Scientist: The target is a SPOR domain-containing protein from Roseobacteraceae: MTPQKRIPLSLLGAATGLILASLATGAQAACYVEFKAKKDNPLQLFHEVVRIEGPCTQANARAQLQQRLARQGITLLKVMSVRDE

The starting binder is a nanobody: DVQLVESGGGLVQPGGSLRLSCAASGRTSSNSARGWFRQAPGKEREFVVAIFNGGGDDDAVSLEGRFTISRDNAKNTVYLQINSLRPEDTAVYYCASFPLNSPSNPGGGPGISYWGQGTLVTVSS

Computed backbone of the complex, before any changes:
């Protein structure tokens, strides 16, 4: 009767040390805002979807769009939706 | 081409109400808005109210809260409701159709594609 062999547990430890640099490569989420706006003299109306930067919230959308549109003489009327995609 | 036909004008008393209709015929675009302008005697034509066309939520832009706009897509008709009428509301009321623009390509022109022929509203006691 031959005795059973033992396998040292230390040989298993080296294989587990190779796990994966977890690769937090993400597609950047994009924030899209649907809005309505106007420009006077002559009257023009706008209904469009655009991308914004920073937090994808109603407050940021309104602030960023209001400033961006004002440079063109366009008054923001309403933020219809904000989508983080 | 689009034809716009206004109706519903007439003589009304101060404090009264009136509803104007603007029916459109011909090809219409979902990329347009419909609105109302008015011209009082001796004055320039001024904007009153407009509504976005399309299948989504409706928003209106108005001169003041006495003016409201609604639409019936099945009839391709918009309505102007004028409440608390005053003598200063006496004018010819015109329906207009105009395109929706993009801020990246704002168009730059007057923006009105079609005008109706007008309907007279007279507010007098």
């Amino acid at each position: 009767m031959t005795p059973q062999k033992r396998i040292p547990l230390s040989l298993l430890g080296a294989a587990t040390g190779l796990i994966l640099a977890s690769l937090a490569t993400g597609a950047q989420a994009a924030c899209y805002v649907e809005f309505k706006a106007k420009k006077d003299n002559p009257l023009q109306l706008f209904h469009e979807v655009v991308r914004i930067e920073g937090p994808c919230t109603q407050a940021n959308a309104r602030a960023q769009l209001q400033q961006r549109l004002a440079r063109q003489g366009i008054t923001l009327l309403k933020v219809m939706s904000v989508r983080d995609e | 081409d689009v034809q716009l036909v206004e109706s519903g004008g007439g003589l009304v008393q101060p404090g009264g109400s009136l509803r104007l209709s603007c029916a459109a015929s011909g090809r219409t675009s979902s990329n347009s808005a419909r609105g109302w302008f008015r011209q009082a005697p001796g004055k320039e034509r001024e904007f009153v109210v407009a509504i976005f066309n399309g299948g989504g939520d409706d928003d209106a832009v108005s001169l003041e809260g006495r003016f409201t706009i609604s639409r019936d897509n099945a009839k391709n008709t918009v309505y102007l409701q004028i409440n608390s009428l005053r003598p200063e509301d006496t004018a010819v009321y015109y329906c207009a159709s105009f395109p929706l623009n993009s801020p990246s390509n704002p168009g730059g022109g007057p923006g009105i594609s079609y005008w109706g022929q007008g309907t007279l509203v007279t507010v007098s006691s």

What is the site like?

Colleague: It is mostly strand: target residues F35 to K38, Q44 to E48, V50, L77, K78 and M80, mixing hydrophobic and charged side chains. L43 and I74 lie in loops, L69 and Q72 in helices. Numbering runs sequentially along each chain, without an antibody scheme. All structures and binding changes here are computed, with no measurement to confirm them. The starting nanobody, our initial template, has no reliably predicted placement on the target.

Scientist: What happens with D to N at position 59 in CDR2, plus L to K at position 100 in CDR3?

Colleague: Predicted binding is reduced. The mutations remove a negative charge and add a positive one, but neither template nor mutant docks reliably, so contacts offer no explanation.

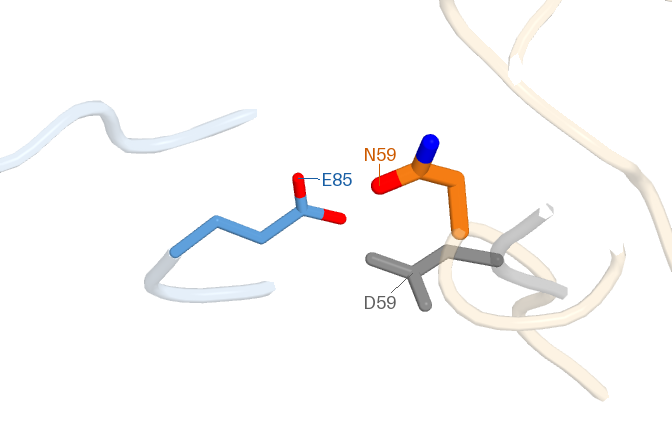
D to N at position 59 near target E85, with the old binder overlaid on the new pose; close-ups show old side chains gray, new ones orange and target residues blue. Dashes in these pictures mark polar contacts in a single prediction; the text goes by what most predictions agree on, which may be fewer bonds.

Scientist: And F to I at position 52, in CDR2?

Colleague: That reduces predicted binding. A branched aliphatic side chain replaces the ring, and the placement stays uncertain.

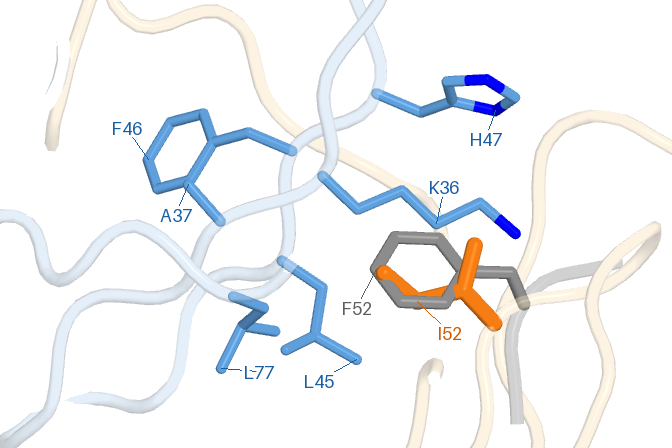
F to I at position 52, with target K36, L45, F46 and L77.

Scientist: What about F to G at position 52?

Colleague: Predicted binding is reduced here too. Glycine removes the side chain altogether, and there is still no dependable interface to interpret.

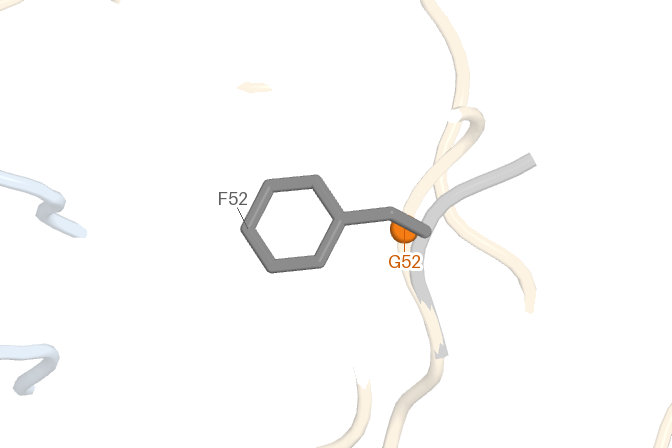
F to G at position 52, with the old binder overlaid on the new pose and no target residue close enough to draw.

Scientist: How about L to D at position 100 with N to D at position 101?

Colleague: The pair reduces predicted binding. CDR3 gains two negative charges without finding a clear docking position, so I cannot say which mutation matters. The starting sequence remains the template.

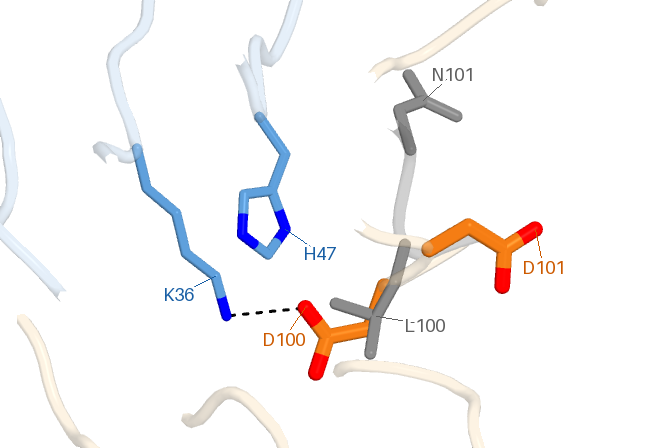
L to D at position 100 and N to D at position 101, with target K36 and H47 and the old binder overlaid on the new pose.

Scientist: What does F to W at position 52 do?

Colleague: Predicted binding is greatly improved, and a well-defined complex appears. W52 rests against target K36, L45 and L77 and hydrogen bonds to the backbone of target F46. Tryptophan probably suits this spot because it combines a broad hydrophobic face with a ring NH donor, which phenylalanine, isoleucine and glycine lack. This mutant becomes the template.

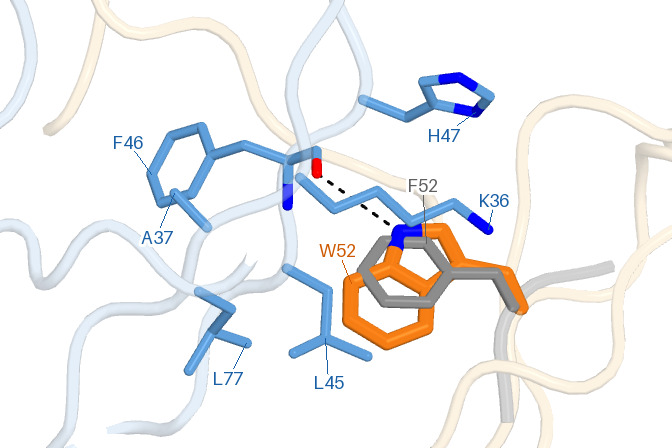
F to W at position 52, with target K36, L45, F46 and L77.

Scientist: Then W to Y at position 52, together with D to W at position 59?

Colleague: Predicted binding is sharply reduced, and the docking becomes uncertain. The mutant gives up both W52 and D59, which forms salt bridges with target K36 and K78. Either loss could be responsible.

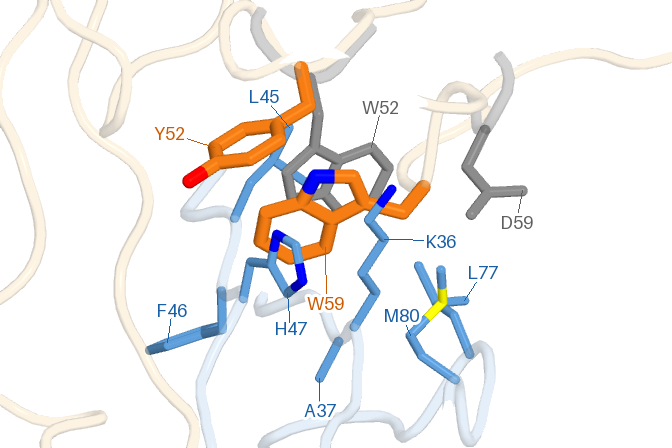
W to Y at position 52 and D to W at position 59, overlaid on the earlier pose, with target K36, L45, F46 and L77.

Scientist: What about L to R at position 100?

Colleague: There is a large reduction in predicted binding. L100 lies against target L45, while the arginine mutant has no settled pose. A long, charged side chain is probably a poor partner for that leucine.

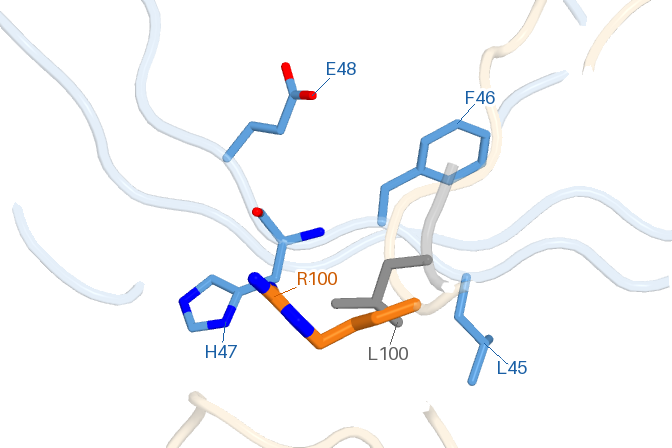
L to R at position 100, overlaid on the earlier pose, with target L45, F46 and H47.

Scientist: And D to G at position 59?

Colleague: Predicted binding is greatly reduced, with no trustworthy placement left. Glycine can neither lean on target K36 nor form salt bridges with K36 and K78. Since this mutation stands alone, it suggests that pairing an acid with those lysines helps hold the complex together.

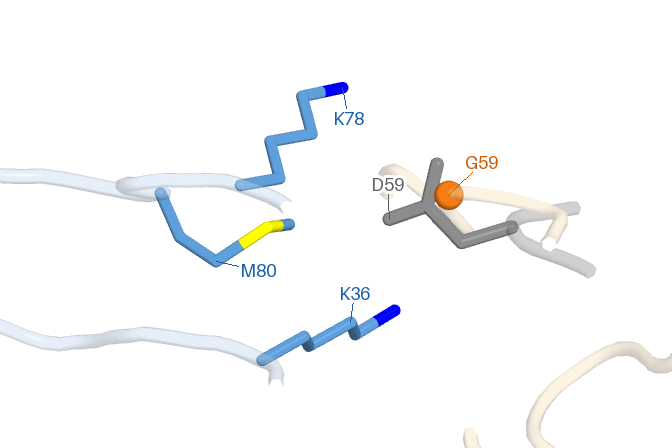
D to G at position 59, with target K36, K78 and M80.

Scientist: How does N to R at position 101 fare?

Colleague: Predicted binding is improved. Like the asparagine, R101 touches target Q44 and F46 and makes a backbone-to-backbone hydrogen bond with L45, though it drops the hydrogen bond to Q44. Its longer side chain may cover that surface better, but no new contact accounts for the gain. R101 joins W52 in the template.

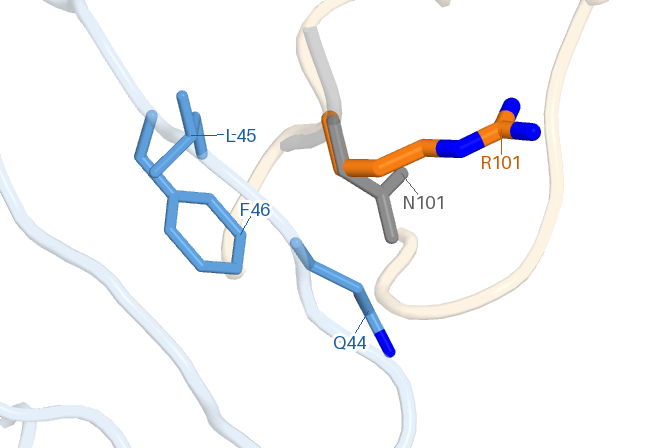
N to R at position 101, with target Q44, L45 and F46.

Scientist: What of P to R at position 103, also in CDR3?

Colleague: It strongly reduces predicted binding. P103 nestles among target F46, E48, L69 and I74, with a backbone hydrogen bond to Q72. Arginine keeps those neighbours, bonding to Q72 through its side chain and E48 through its backbone. Binder V61 gains contact with target K38 and L77, but binder S102 loses its hydrogen bond to E48. That loss, or placing a charge in a largely hydrophobic patch, may outweigh the additions.

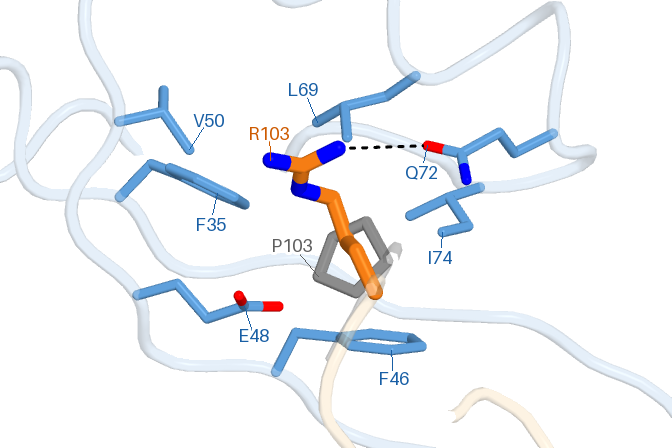
P to R at position 103, with target F46, E48, L69, Q72 and I74.

Scientist: And next door, S to E at position 102?

Colleague: Predicted binding is reduced. Serine hydrogen bonds to target E48, whereas glutamate brings its own negative charge up against that residue. Repulsion in place of a hydrogen bond is the likely cost.

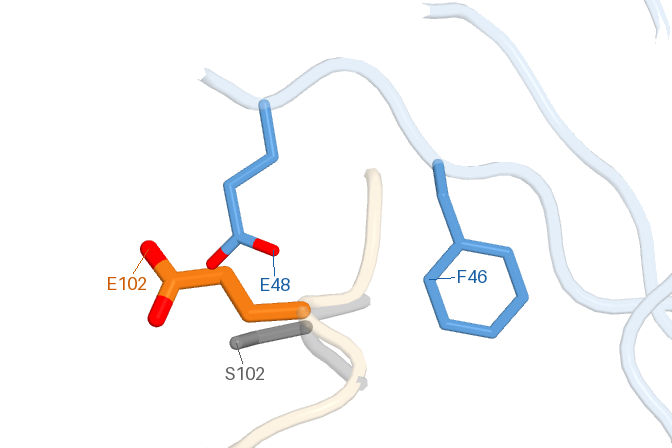
S to E at position 102, with target F46 and E48.

Scientist: What happens with A to V at position 50, in CDR2?

Colleague: Predicted binding is much reduced, and the pose is no longer reliable. A50 only grazes target L45. There may be no room for a larger, branched side chain, although that faint contact does not establish it.

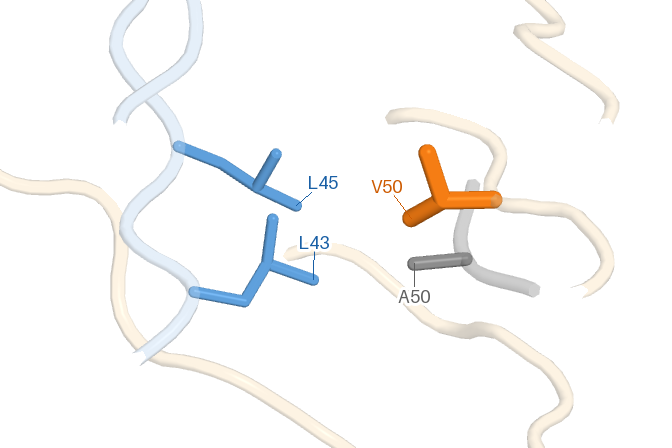
A to V at position 50, with target L43 and L45.

Scientist: How about L to F at position 100?

Colleague: This greatly reduces predicted binding. Phenylalanine keeps leucine's contact with target L45 and also reaches H47, while binder V61 now touches target L77. The contacts do not explain the drop; perhaps the rigid ring fits less comfortably.

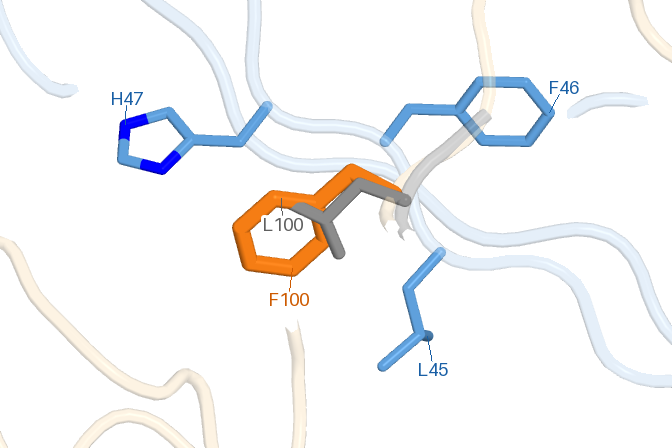
L to F at position 100, with target L45, F46 and H47.

Scientist: And A to L at position 50, combined with F to L at position 98 in CDR3?

Colleague: Predicted binding is heavily reduced, leaving no clear pose. In the template, F98 lies against target L43 and L45, with A50 just brushing L45. Crowding at 50 or losing the ring at 98 could each contribute, and this mutant cannot separate them.

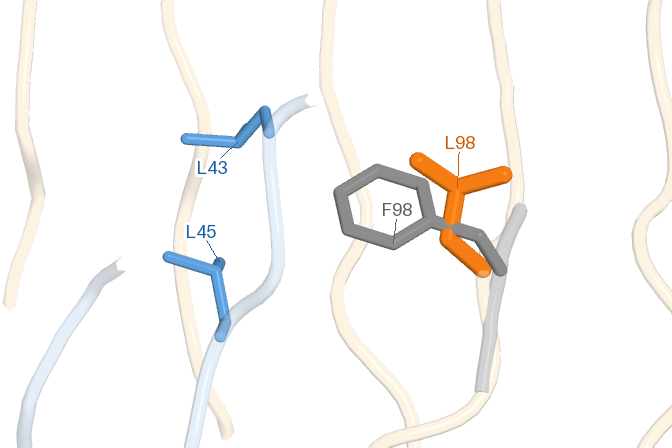
F to L at position 98, overlaid on the earlier pose, with target L43 and L45.

Scientist: What about F to W at position 98?

Colleague: Predicted binding is reduced by a wide margin. Tryptophan still touches target L45 but loses L43. Phenylalanine seems to have the shape to meet both leucines, so a larger ring need not make a fuller contact.

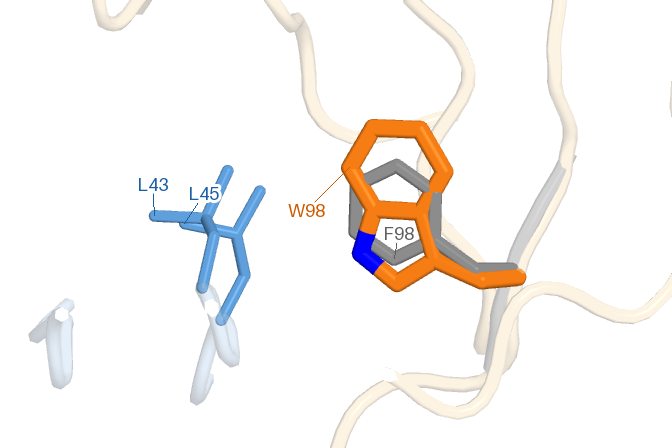
F to W at position 98, with target L43 and L45.

Scientist: What does G to V at position 107, in CDR3, do?

Colleague: It greatly reduces predicted binding. G107 has no consistent target contact in this template, and valine only skims target Q44. Contacts say little here, but the loop may need backbone angles that glycine adopts most easily.

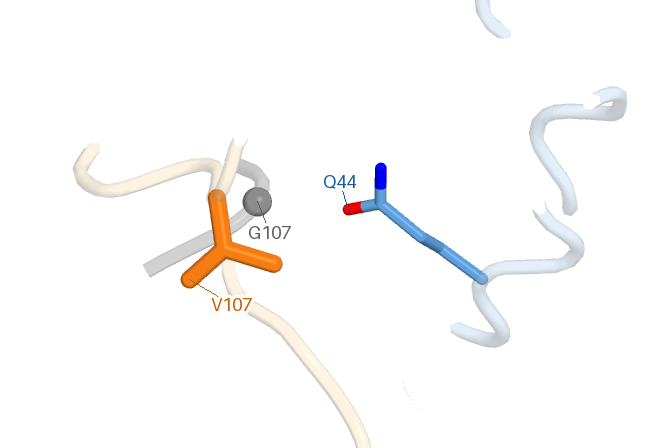
G to V at position 107, with target Q44.

Scientist: And G to S at position 54 in CDR2, with P to V at position 103?

Colleague: Together they improve predicted binding. G54 has no lasting target contact, whereas S54 touches target H47 and hydrogen bonds to it. V103 keeps proline's contacts with target F46, L69 and I74 and the backbone bond to Q72. It also reaches F35 and trades contact against E48 for a backbone hydrogen bond to it, plausibly using the NH that proline lacks. Binder P106 now meets target F46 as well. Neither mutation can take the credit alone, and both enter the template.

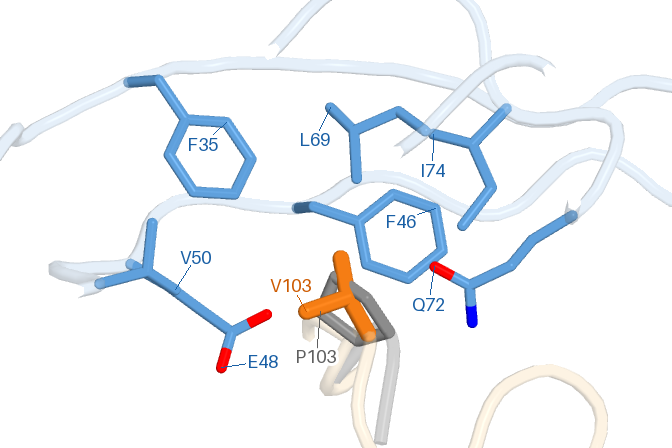
P to V at position 103, with target F35, F46, E48, L69, Q72 and I74.

Scientist: What about S to Y at position 54?

Colleague: Predicted binding is sharply reduced. Tyrosine loses serine's hydrogen bond to target H47 and hardly reaches that residue, probably because its hydroxyl sits too far out. Binder G107 also loses a backbone hydrogen bond to target Q44 that this template has. New contacts from binder F37 to target L43 and binder V61 to target K38 do not compensate.

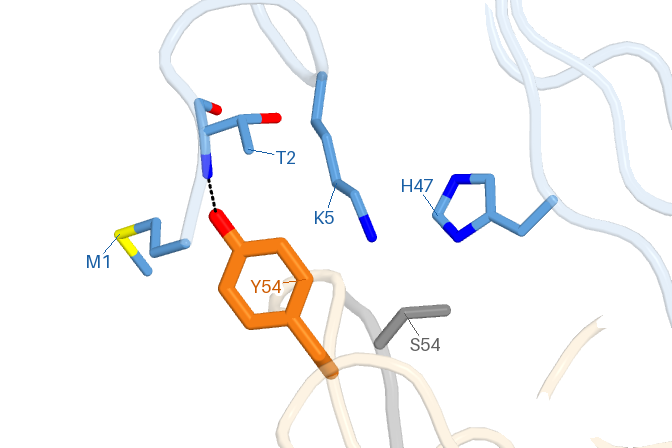
S to Y at position 54, with target M1, T2, K5 and H47.

Scientist: How about L to I at position 100, with G to N at position 107?

Colleague: The reduction in predicted binding is large. Isoleucine keeps target L45 and adds F46 and H47, and binder F37 touches target L43. However, N107 loses glycine's backbone bond to target Q44 and only brushes K39. That fits a need for glycine in this loop, though either mutation could be responsible.

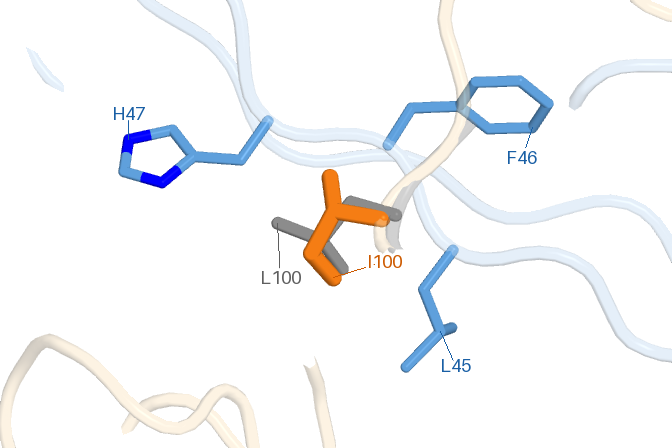
L to I at position 100, with target L45, F46 and H47.

Scientist: Which design comes out best overall?

Colleague: The template carrying W52, S54, R101 and V103. Its predicted binding is greatly improved over the start, and its interface is modelled with confidence.

Its sequence is: DVQLVESGGGLVQPGGSLRLSCAASGRTSSNSARGWFRQAPGKEREFVVAIWNSGGDDDAVSLEGRFTISRDNAKNTVYLQINSLRPEDTAVYYCASFPLRSVSNPGGGPGISYWGQGTLVTVSS

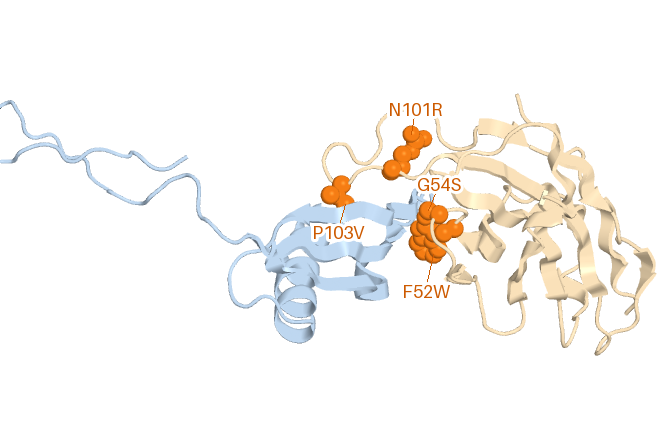
The whole final complex, with the target pale blue, the binder pale orange and side chains that differ from the start as orange spheres.

Scientist: So what does this target want from a binder?

Colleague: The predictions favor closely fitted hydrophobic side chains around target L43 and L45, with hydrogen bonds along the adjoining strand. In CDR2, that means tryptophan at 52 to cover L45 and L77 and bond to the F46 backbone, and aspartate at 59 to pair with target K36 and K78. Alanine suits position 50, and a small polar serine at 54 reaches target H47. Framework F47 adds contact with target L43.

In CDR3, they favor phenylalanine at 98 and leucine at 100 against the target leucines, arginine at 101 across target Q44 and F46, and serine at 102 for target E48. A compact hydrophobic residue at 103 suits the patch of target F35, F46, L69 and I74, with binder P106 also against F46 and glycine kept at 107.

They disfavor removing the acid at 59, adding one at 102, placing arginine at 100 or 103, and adding bulk at 50, 54, 98, 100 or 107. Several mutants gain contacts while losing predicted binding, so shape and preserved polar interactions appear to matter more than touching extra residues.